# Reviewing minibinder substitutions against a bacterial DUF2023 protein

The site on this bacterial DUF2023 domain-containing protein posed a problem of mixed chemistry. An extended stretch near its N-terminus offered backbone hydrogen bonds amid charged and aliphatic side chains, while its helices placed hydrophobic groups beside arginine, lysine and asparagine. A binder had to cover the nonpolar surface while leaving the polar groups either a partner or access to water.

Target sequence: MATERIIPGEIRIFLNHIYEFKKGVRNMVLYTMSREHEEFAIRRLKNQKISYMIQEVGTNKINLFFGKPECMEAMRHIIIRPLNQLSAEEDFILGAMLGYDLCQQCKRYCNKKEGIKIAV

Starting binder sequence: SILMDNVMSYMSKVFPGYIFSYREKGDNYILAMETKDGKGKAFIEIPKTEDEDYLKFMYDDVVDLQ

Folding the sequences together gives this model.
Amino acid sequence: MATERIIPGEIRIFLNHIYEFKKGVRNMVLYTMSREHEEFAIRRLKNQKISYMIQEVGTNKINLFFGKPECMEAMRHIIIRPLNQLSAEEDFILGAMLGYDLCQQCKRYCNKKEGIKIAV
Amino acid sequence: SILMDNVMSYMSKVFPGYIFSYREKGDNYILAMETKDGKGKAFIEIPKTEDEDYLKFMYDDVVDLQ
């Protein structure tokens, strides 16, 4: 009995990220996807010998980090909490490692430091 | 197109147990790959492109799903 499947858009986007990484466009990727695709994603990254880290987000999603081994090792020391609970410094390091625009990351950092002044 | 014929010819040489095909859907390709033994068939919809490496990459990764 033949099986037939249509590859979901989330998987196509994940594959696009791998393609960009292999072309050297970026050294590390963060992609948030449905947990139902976790097994496929891990199998694909292992087959391609790409270092990765997975962080559960609620019950139905994962944050998938993958990239060069040096980047993953650094992330293991920084991403020990949910991303919305990172310090301004941890958030800045993450954005810098993902290759986000430096000036926008600096502005985001300064805004977070100003917001911390709220009275306890 | 000549590009797609070349891609499919290449993929068929690399993966002789598979049949590769495609069709157009507006601005997209629907890439199709199926096992010759009839046990599996997969489809992926991608934007049209002339990037031969990307096309080969997508066929190759979907083959791994079988």
């Amino acid at each position: 009995m033949a099986t037939e499947r249509i590859i979901p858009g989330e998987i196509r986007i994940f594959l696009n990220h791998i393609y960009e990484f292999k072309k050297g466009v970026r050294n590390m990727v963060l992609y948030t996807m449905s947990r139902e695709h976790e097994e496929f994603a891990i199998r694909r990254l292992k087959n391609q010998k790409i270092s990765y880290m997975i962080q559960e987000v609620g019950t139905n999603k994962i944050n998938l980090f993958f990239g060069k081994p040096e980047c993953m090792e650094a992330m293991r020391h920084i991403i020990i909490r949910p991303l919305n609970q990172l310090s301004a410094e941890e958030d800045f390091i993450l954005g810098a490692m993902l290759g986000y625009d430096l000036c926008q990351q600096c502005k985001r950092y300064c805004n977070k430091k100003e917001g911390i002044k709220i009275a306890v | 197109s000549i590009l797609m014929d070349n891609v499919m010819s290449y993929m068929s040489k690399v993966f002789p147990g598979y049949i590769f095909s495609y069709r157009e859907k507006g601005d997209n390709y629907i890439l199709a790959m199926e096992t010759k033994d009839g046990k599996g068939k997969a489809f992926i919809e991608i934007p049209k492109t002339e990037d031969e490496d990307y096309l080969k990459f997508m066929y190759d990764d979907v083959v791994d799903l079988q």

The 66-residue binder laid its third strand along the extended stretch and its second helix against the target's helices. Each candidate carried one binder substitution and was compared with the working design, the best up to that point. All structures and effects on binding were computed rather than measured, and they may be mistaken.

## Phenylalanine 57 to leucine

The first candidate changed phenylalanine 57 to leucine in the binder's second helix, where the ring had rested on target Leu15, Ile18 and Tyr19. The calculation strongly disfavored it, and the starting design stayed. No reliable pose emerged, so new contacts could not be assigned. Leucine, although hydrophobic, probably lacked the reach and flat face needed to cover this patch.

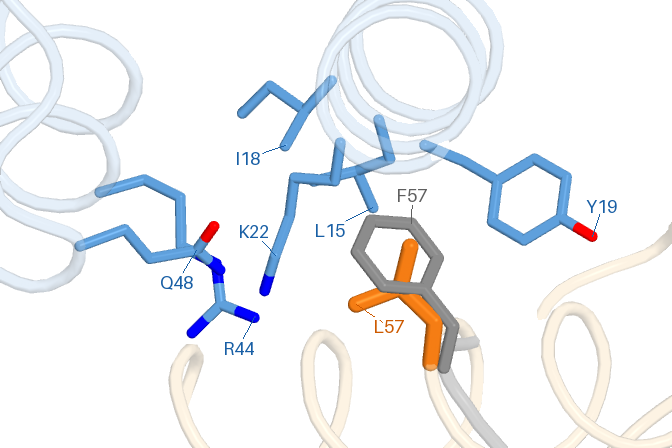
Binder phenylalanine 57 (gray) to leucine (orange), with target Leu15, Ile18, Tyr19 and their neighbors in blue. Dashes in these pictures mark polar contacts in a single prediction; the text counts only contacts that most of the models share.

## Leucine 65 to tyrosine

At the end of the same helix, leucine 65 touched target Ile7 and Phe40. Changing it to tyrosine gave a candidate that was superior by the score and became the working design. Tyrosine kept those partners and also reached target Arg5, Pro8 and Ile11, while binder Asp64 settled against target Arg44. The larger ring seemed to span the space between the extended stretch and the helices more fully.

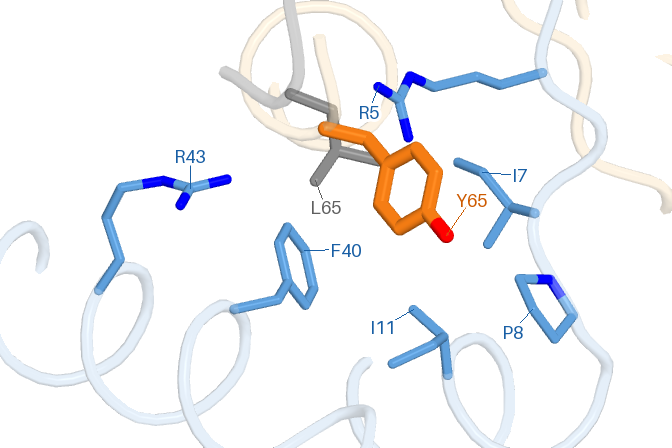
Binder leucine 65 to tyrosine among target Arg5, Ile7, Pro8, Ile11 and Phe40.

## Lysine 39 to threonine

Lysine 39, in a binder loop, shared a backbone hydrogen bond with target Thr3. Its replacement by threonine left the score about level and was not adopted. The bond persisted, as was reasonable for a contact made by main-chain atoms.

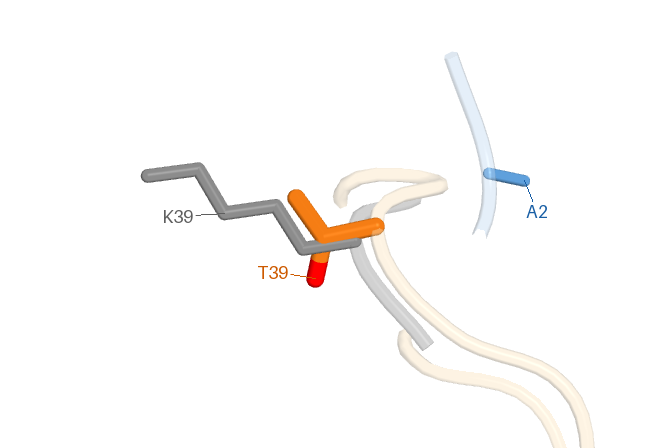
Binder lysine 39 to threonine near target Ala2.

## Lysine 39 to methionine

Methionine was then placed at the same position, where lysine had met target Thr3 through its backbone. The calculation had no clear preference, and lysine stayed. Methionine preserved the bond and leaned on target Met1, while binder Asp64 lost a salt bridge to target Arg43. Contact with a possibly mobile chain end may have been worth little.

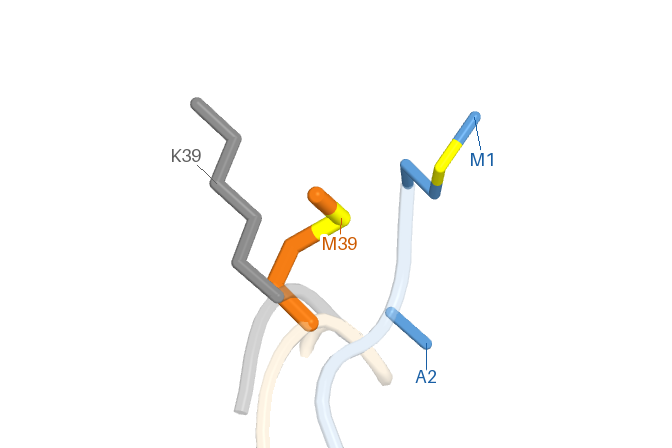
Binder lysine 39 to methionine beside target Met1 and Ala2.

## Lysine 39 to asparagine

Changing lysine 39 to asparagine put a short amide on the backbone that paired with target Thr3. The candidate was roughly equal by the score and was set aside. The hydrogen bond survived again, suggesting that the side chain here mattered little.

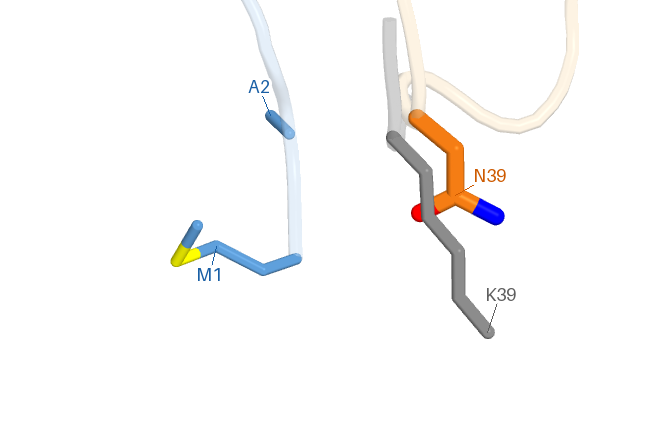
Binder lysine 39 to asparagine, with target Met1 and Ala2.

## Phenylalanine 57 to leucine, alongside binder Tyr65

The change of phenylalanine 57 to leucine recurred in the design carrying Tyr65, again removing the ring from target Leu15, Ile18 and Tyr19. It was far inferior by the score and was dropped. Once more the binder could not be placed with confidence. The added packing at the helix end apparently could not compensate for this ring.

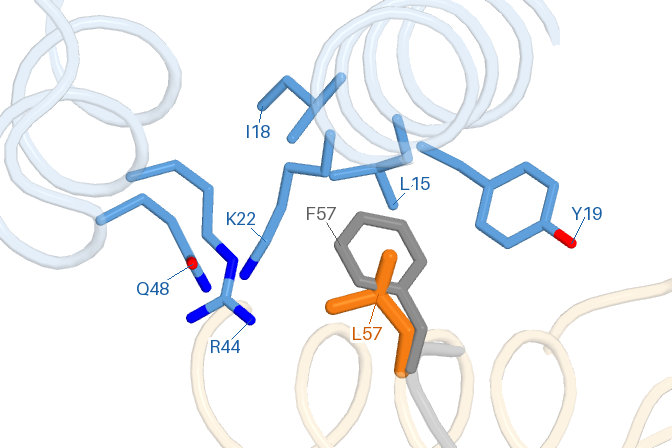
Binder phenylalanine 57 to leucine, with target Leu15, Ile18, Tyr19 and Lys22.

## Alanine 42 to glutamate

On the binder's third strand, alanine 42 only grazed target Arg5. A glutamate there was disfavored by the calculation, so alanine remained. The new side chain nevertheless lay against Arg5 and formed a salt bridge with it, and binder Phe43 gained contact with target Ile6. Binder Asp64 lost its bridge to target Arg43, but that had also happened in neutral candidates. The contacts therefore did not explain the result, though the cost of stripping water from a carboxylate may have contributed.

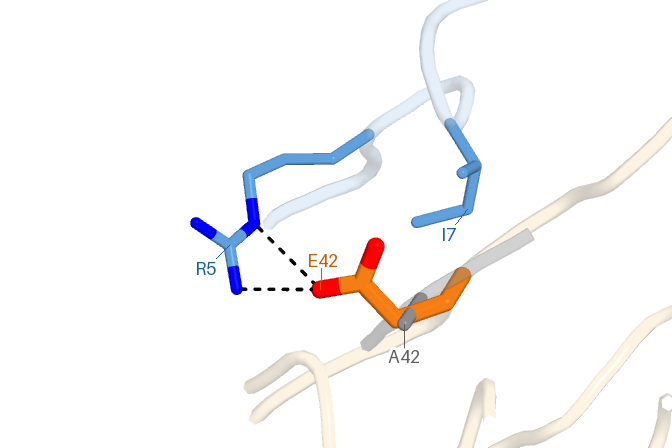
Binder alanine 42 to glutamate next to target Arg5 and Ile7.

## Tyrosine 65 to valine

Changing tyrosine 65 to valine removed the ring that touched target Arg5, Ile7, Pro8, Ile11 and Phe40. This candidate was inferior by the score, and tyrosine was kept. Valine reached only Arg5 and Phe40, and salt bridges from binder Asp60 to target Arg44 and from binder Asp64 to target Arg43 disappeared. A short, beta-branched residue probably filled the space poorly and was less suited to a helix.

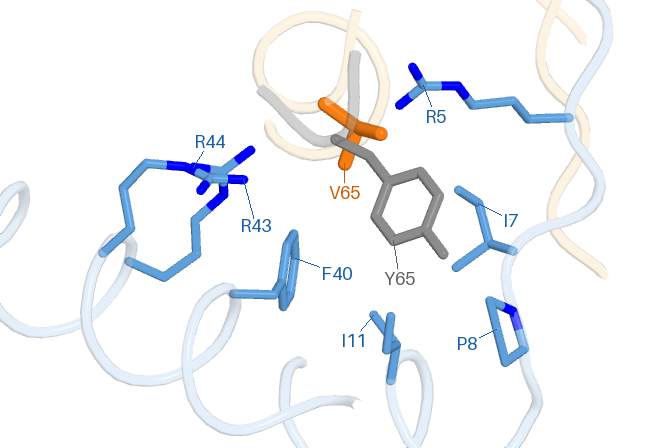
Binder tyrosine 65 to valine amid target Arg5, Ile7, Pro8, Ile11 and Phe40.

## Phenylalanine 43 to serine

Phenylalanine 43 paired its strand backbone with target Arg5 and Ile7 and laid its ring against target Glu4. The calculation strongly favored serine in its place, and Ser43 joined Tyr65 in the working design.

Serine kept the backbone pairing and hydrogen-bonded to Glu4. Binder Ala42 came to rest on target Arg5, while binder Lys39 and Lys41 lost their backbone bonds to target Thr3. The likely benefit was that the target's carboxylate now had a polar partner instead of a hydrophobic neighbor.

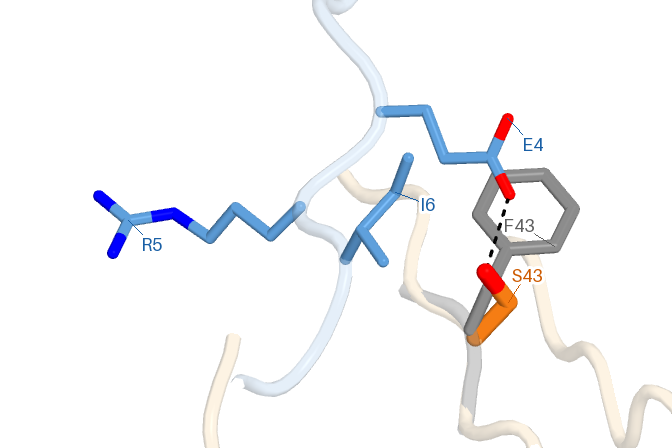
Binder phenylalanine 43 to serine alongside target Glu4, Arg5 and Ile6.

## Isoleucine 44 to valine

The neighboring isoleucine 44, which contacted target Ile7 and Arg12, was shortened to valine. The score hardly moved, and isoleucine stayed. Valine reached the same partners, so the missing methyl group appeared dispensable.

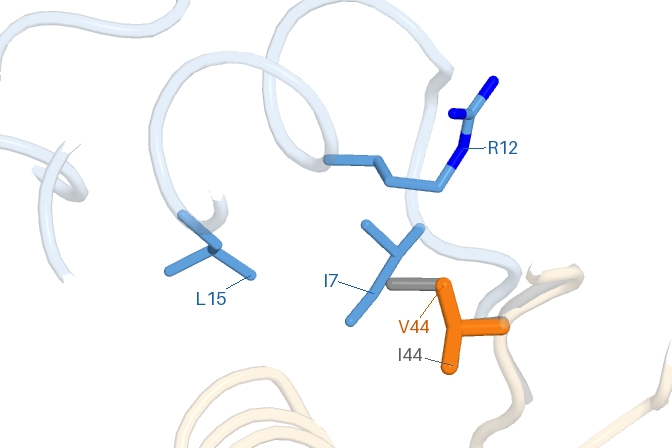
Binder isoleucine 44 to valine, with target Ile7, Arg12 and Leu15.

## Glutamate 45 to glutamine

Changing glutamate 45 to glutamine removed the charge from a strand residue whose backbone hydrogen-bonded to target Arg12. The calculation was essentially indifferent, and glutamate was retained. Glutamine only brushed Arg12, which suggested that neither the charge nor that bond was decisive.

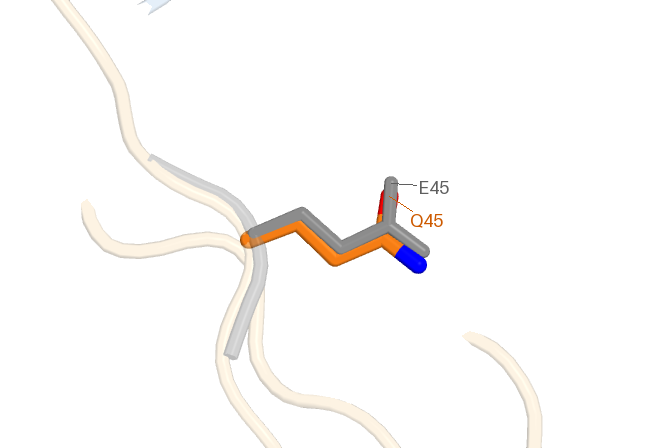
Binder glutamate 45 to glutamine, with no target residue near enough to be drawn.

## Tyrosine 54 to leucine

Tyrosine 54, early in the binder's second helix, hydrogen-bonded to target Asn16 and met target Tyr19 through packing and a backbone hydrogen bond. Leucine at this position was inferior by the score and was not carried forward. It held on to Tyr19 but lost Asn16, and binder Asp64 lost its polar links to target Arg43. The position seemed to benefit from a ring tipped with a hydroxyl, although this substitution could not separate those features.

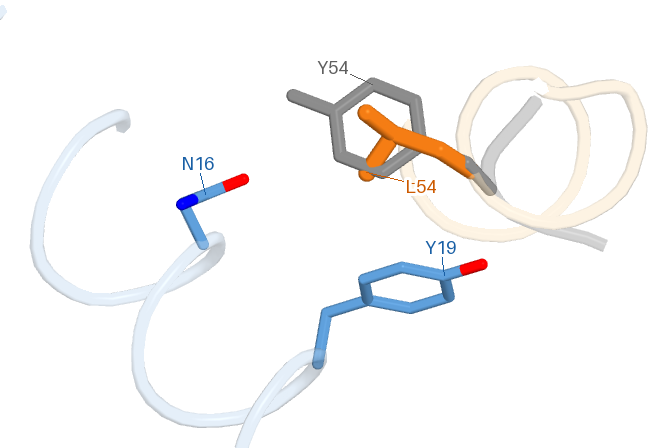
Binder tyrosine 54 to leucine beside target Asn16 and Tyr19.

## Phenylalanine 57 to valine

Valine next replaced phenylalanine 57 over target Leu15, Ile18 and Tyr19. The candidate was heavily disfavored by the calculation, leaving the working design unchanged. Valine touched only Tyr19, and binder Asp53 lost its packing against that residue. Together with the leucine results, this implied that smaller aliphatic side chains could not cover the patch as the aromatic ring did.

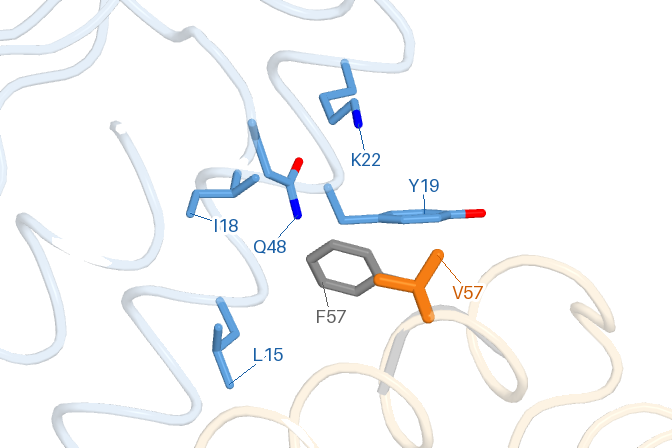
Binder phenylalanine 57 to valine, with target Leu15, Ile18 and Tyr19.

## Glycine 38 to tyrosine

Glycine 38, a binder loop residue in marginal contact with target Ala2, was changed to tyrosine. The two designs were comparable by the score, and glycine stayed. Despite its bulk, tyrosine also just skimmed Ala2, probably because the loop lay at the rim of the interface.

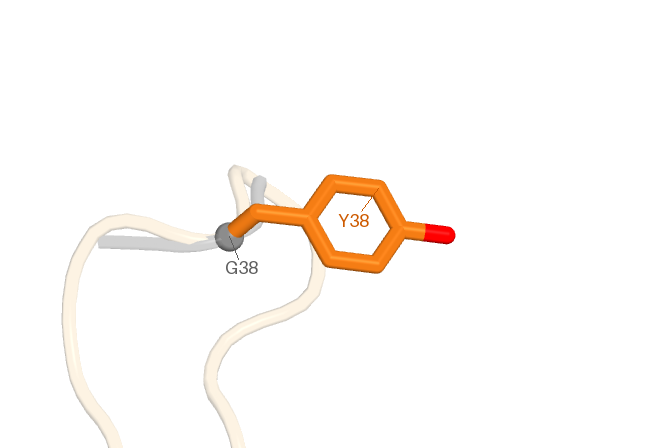
Binder glycine 38 to tyrosine, with no target residue within drawing range.

## Glycine 38 to phenylalanine

Changing glycine 38 to phenylalanine put a ring without a hydroxyl at the same glancing contact with target Ala2. The calculation rated it about even, and it was not kept. Contact remained marginal, so neither aromatic residue appeared to find a surface to cover.

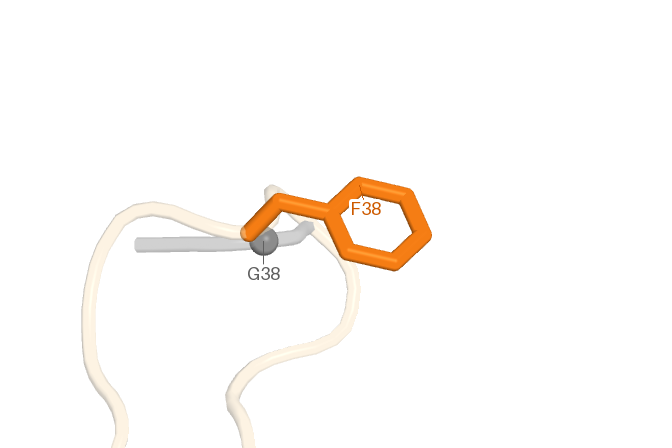
Binder glycine 38 to phenylalanine, with no target residue close enough to appear.

## Aspartate 61 to serine

Aspartate 61, in the binder's second helix, touched target Leu15 and formed a salt bridge with target Arg44. The serine candidate was superior by the score and became the working design. Serine still touched Leu15 and now hydrogen-bonded to Arg44. Binder Asp64 gained packing against target Phe40 and Arg43, along with a hydrogen bond to target Asn47. A small neutral hydroxyl may have been easier to bury beside leucine than a carboxylate, and may have let the helix sit closer.

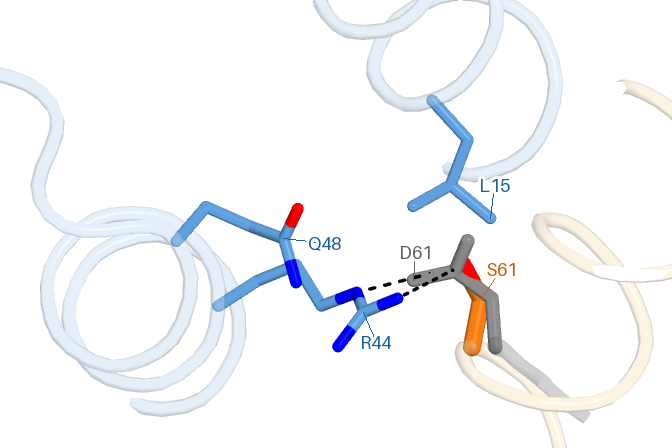
Binder aspartate 61 to serine among target Leu15, Arg44 and Gln48.

## Serine 43 to lysine

Serine 43, hydrogen-bonded to target Glu4 and paired through its backbone with target Arg5 and Ile7, was changed to lysine. The score was much the same, and serine remained. Lysine preserved the pairing, lay along target Glu4 and Ile6, and formed a salt bridge with Glu4, while binder Tyr65 lost a backbone hydrogen bond to target Arg5. Since a long residue served as well as a short one, polarity seemed a better explanation than size for serine's advantage over phenylalanine.

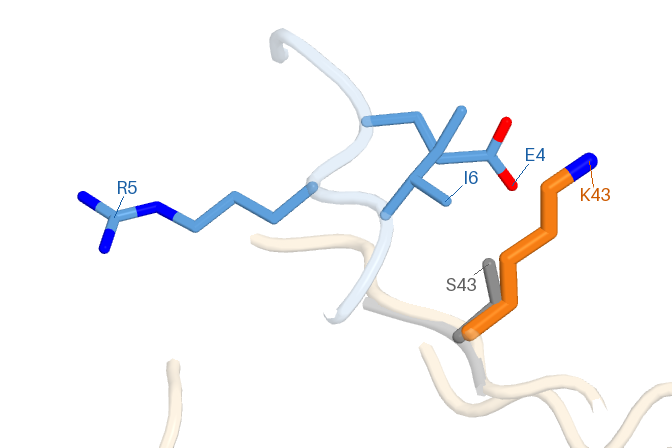
Binder serine 43 to lysine alongside target Glu4, Arg5 and Ile6.

## Aspartate 53 to leucine

Near the start of the binder's second helix, aspartate 53 rested on target Tyr19 and formed a salt bridge with target Lys23. Leucine there was neither favored nor disfavored by the calculation and was not adopted. It kept the Tyr19 contact but gave up the bridge, while binder Asp51 gained packing on Tyr19. Either the bridge contributed little or the new packing offset its loss.

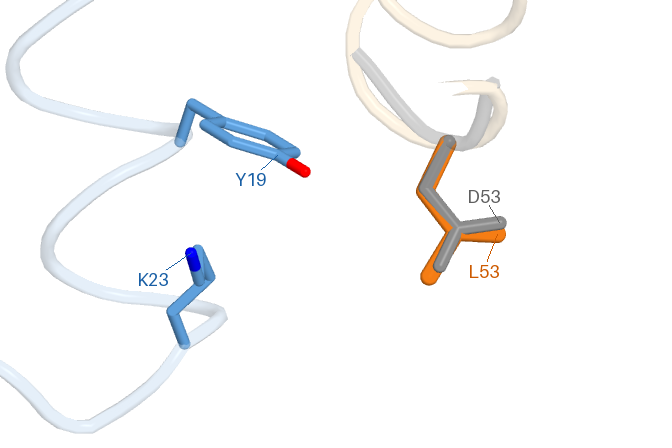
Binder aspartate 53 to leucine near target Tyr19 and Lys23.

## The design with Ser43, Ser61 and Tyr65

The best design of the series combined leucine 65 to tyrosine, phenylalanine 43 to serine and aspartate 61 to serine. It was far superior to the start by the score, and its interface was predicted with confidence.

Final binder sequence: SILMDNVMSYMSKVFPGYIFSYREKGDNYILAMETKDGKGKASIEIPKTEDEDYLKFMYDSVVDYQ

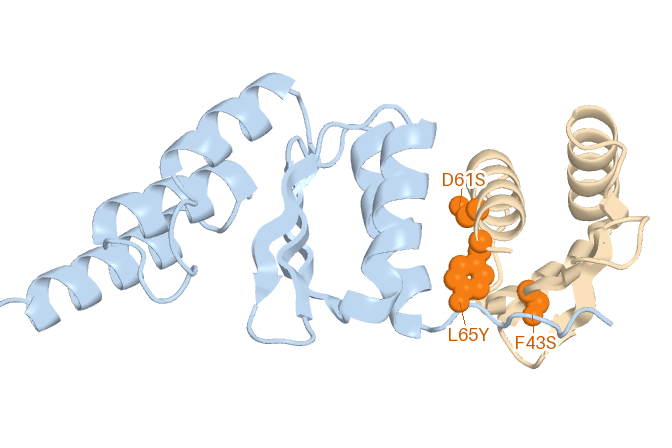
The whole final complex, with the target pale blue, the binder pale orange and the side chains that differ from the start as orange spheres.

The predictions favored a binder helix carrying aromatic side chains at positions 54, 57 and 65. Binder Phe57, over target Leu15, Ile18 and Tyr19, was the most sensitive to replacement. Binder Tyr54 supplied a hydrogen bond to target Asn16, and binder Tyr65 spanned the surface from target Arg5 to Phe40. At binder position 61, a small neutral partner for target Arg44 was preferred to aspartate. On the binder's strand, the predictions favored backbone pairing with target Arg5 and Ile7 together with a polar residue at position 43, serine or lysine, facing target Glu4.

The choices to avoid, by these predictions, were smaller aliphatic residues at the aromatic positions, phenylalanine at binder position 43 and glutamate at position 42. The substitutions tried at binder positions 38, 39, 44, 45 and 53 made little difference. A salt bridge alone was a poor guide to predicted binding, which appeared to depend more on covering the hydrophobic patches and placing compatible polar groups at their edges.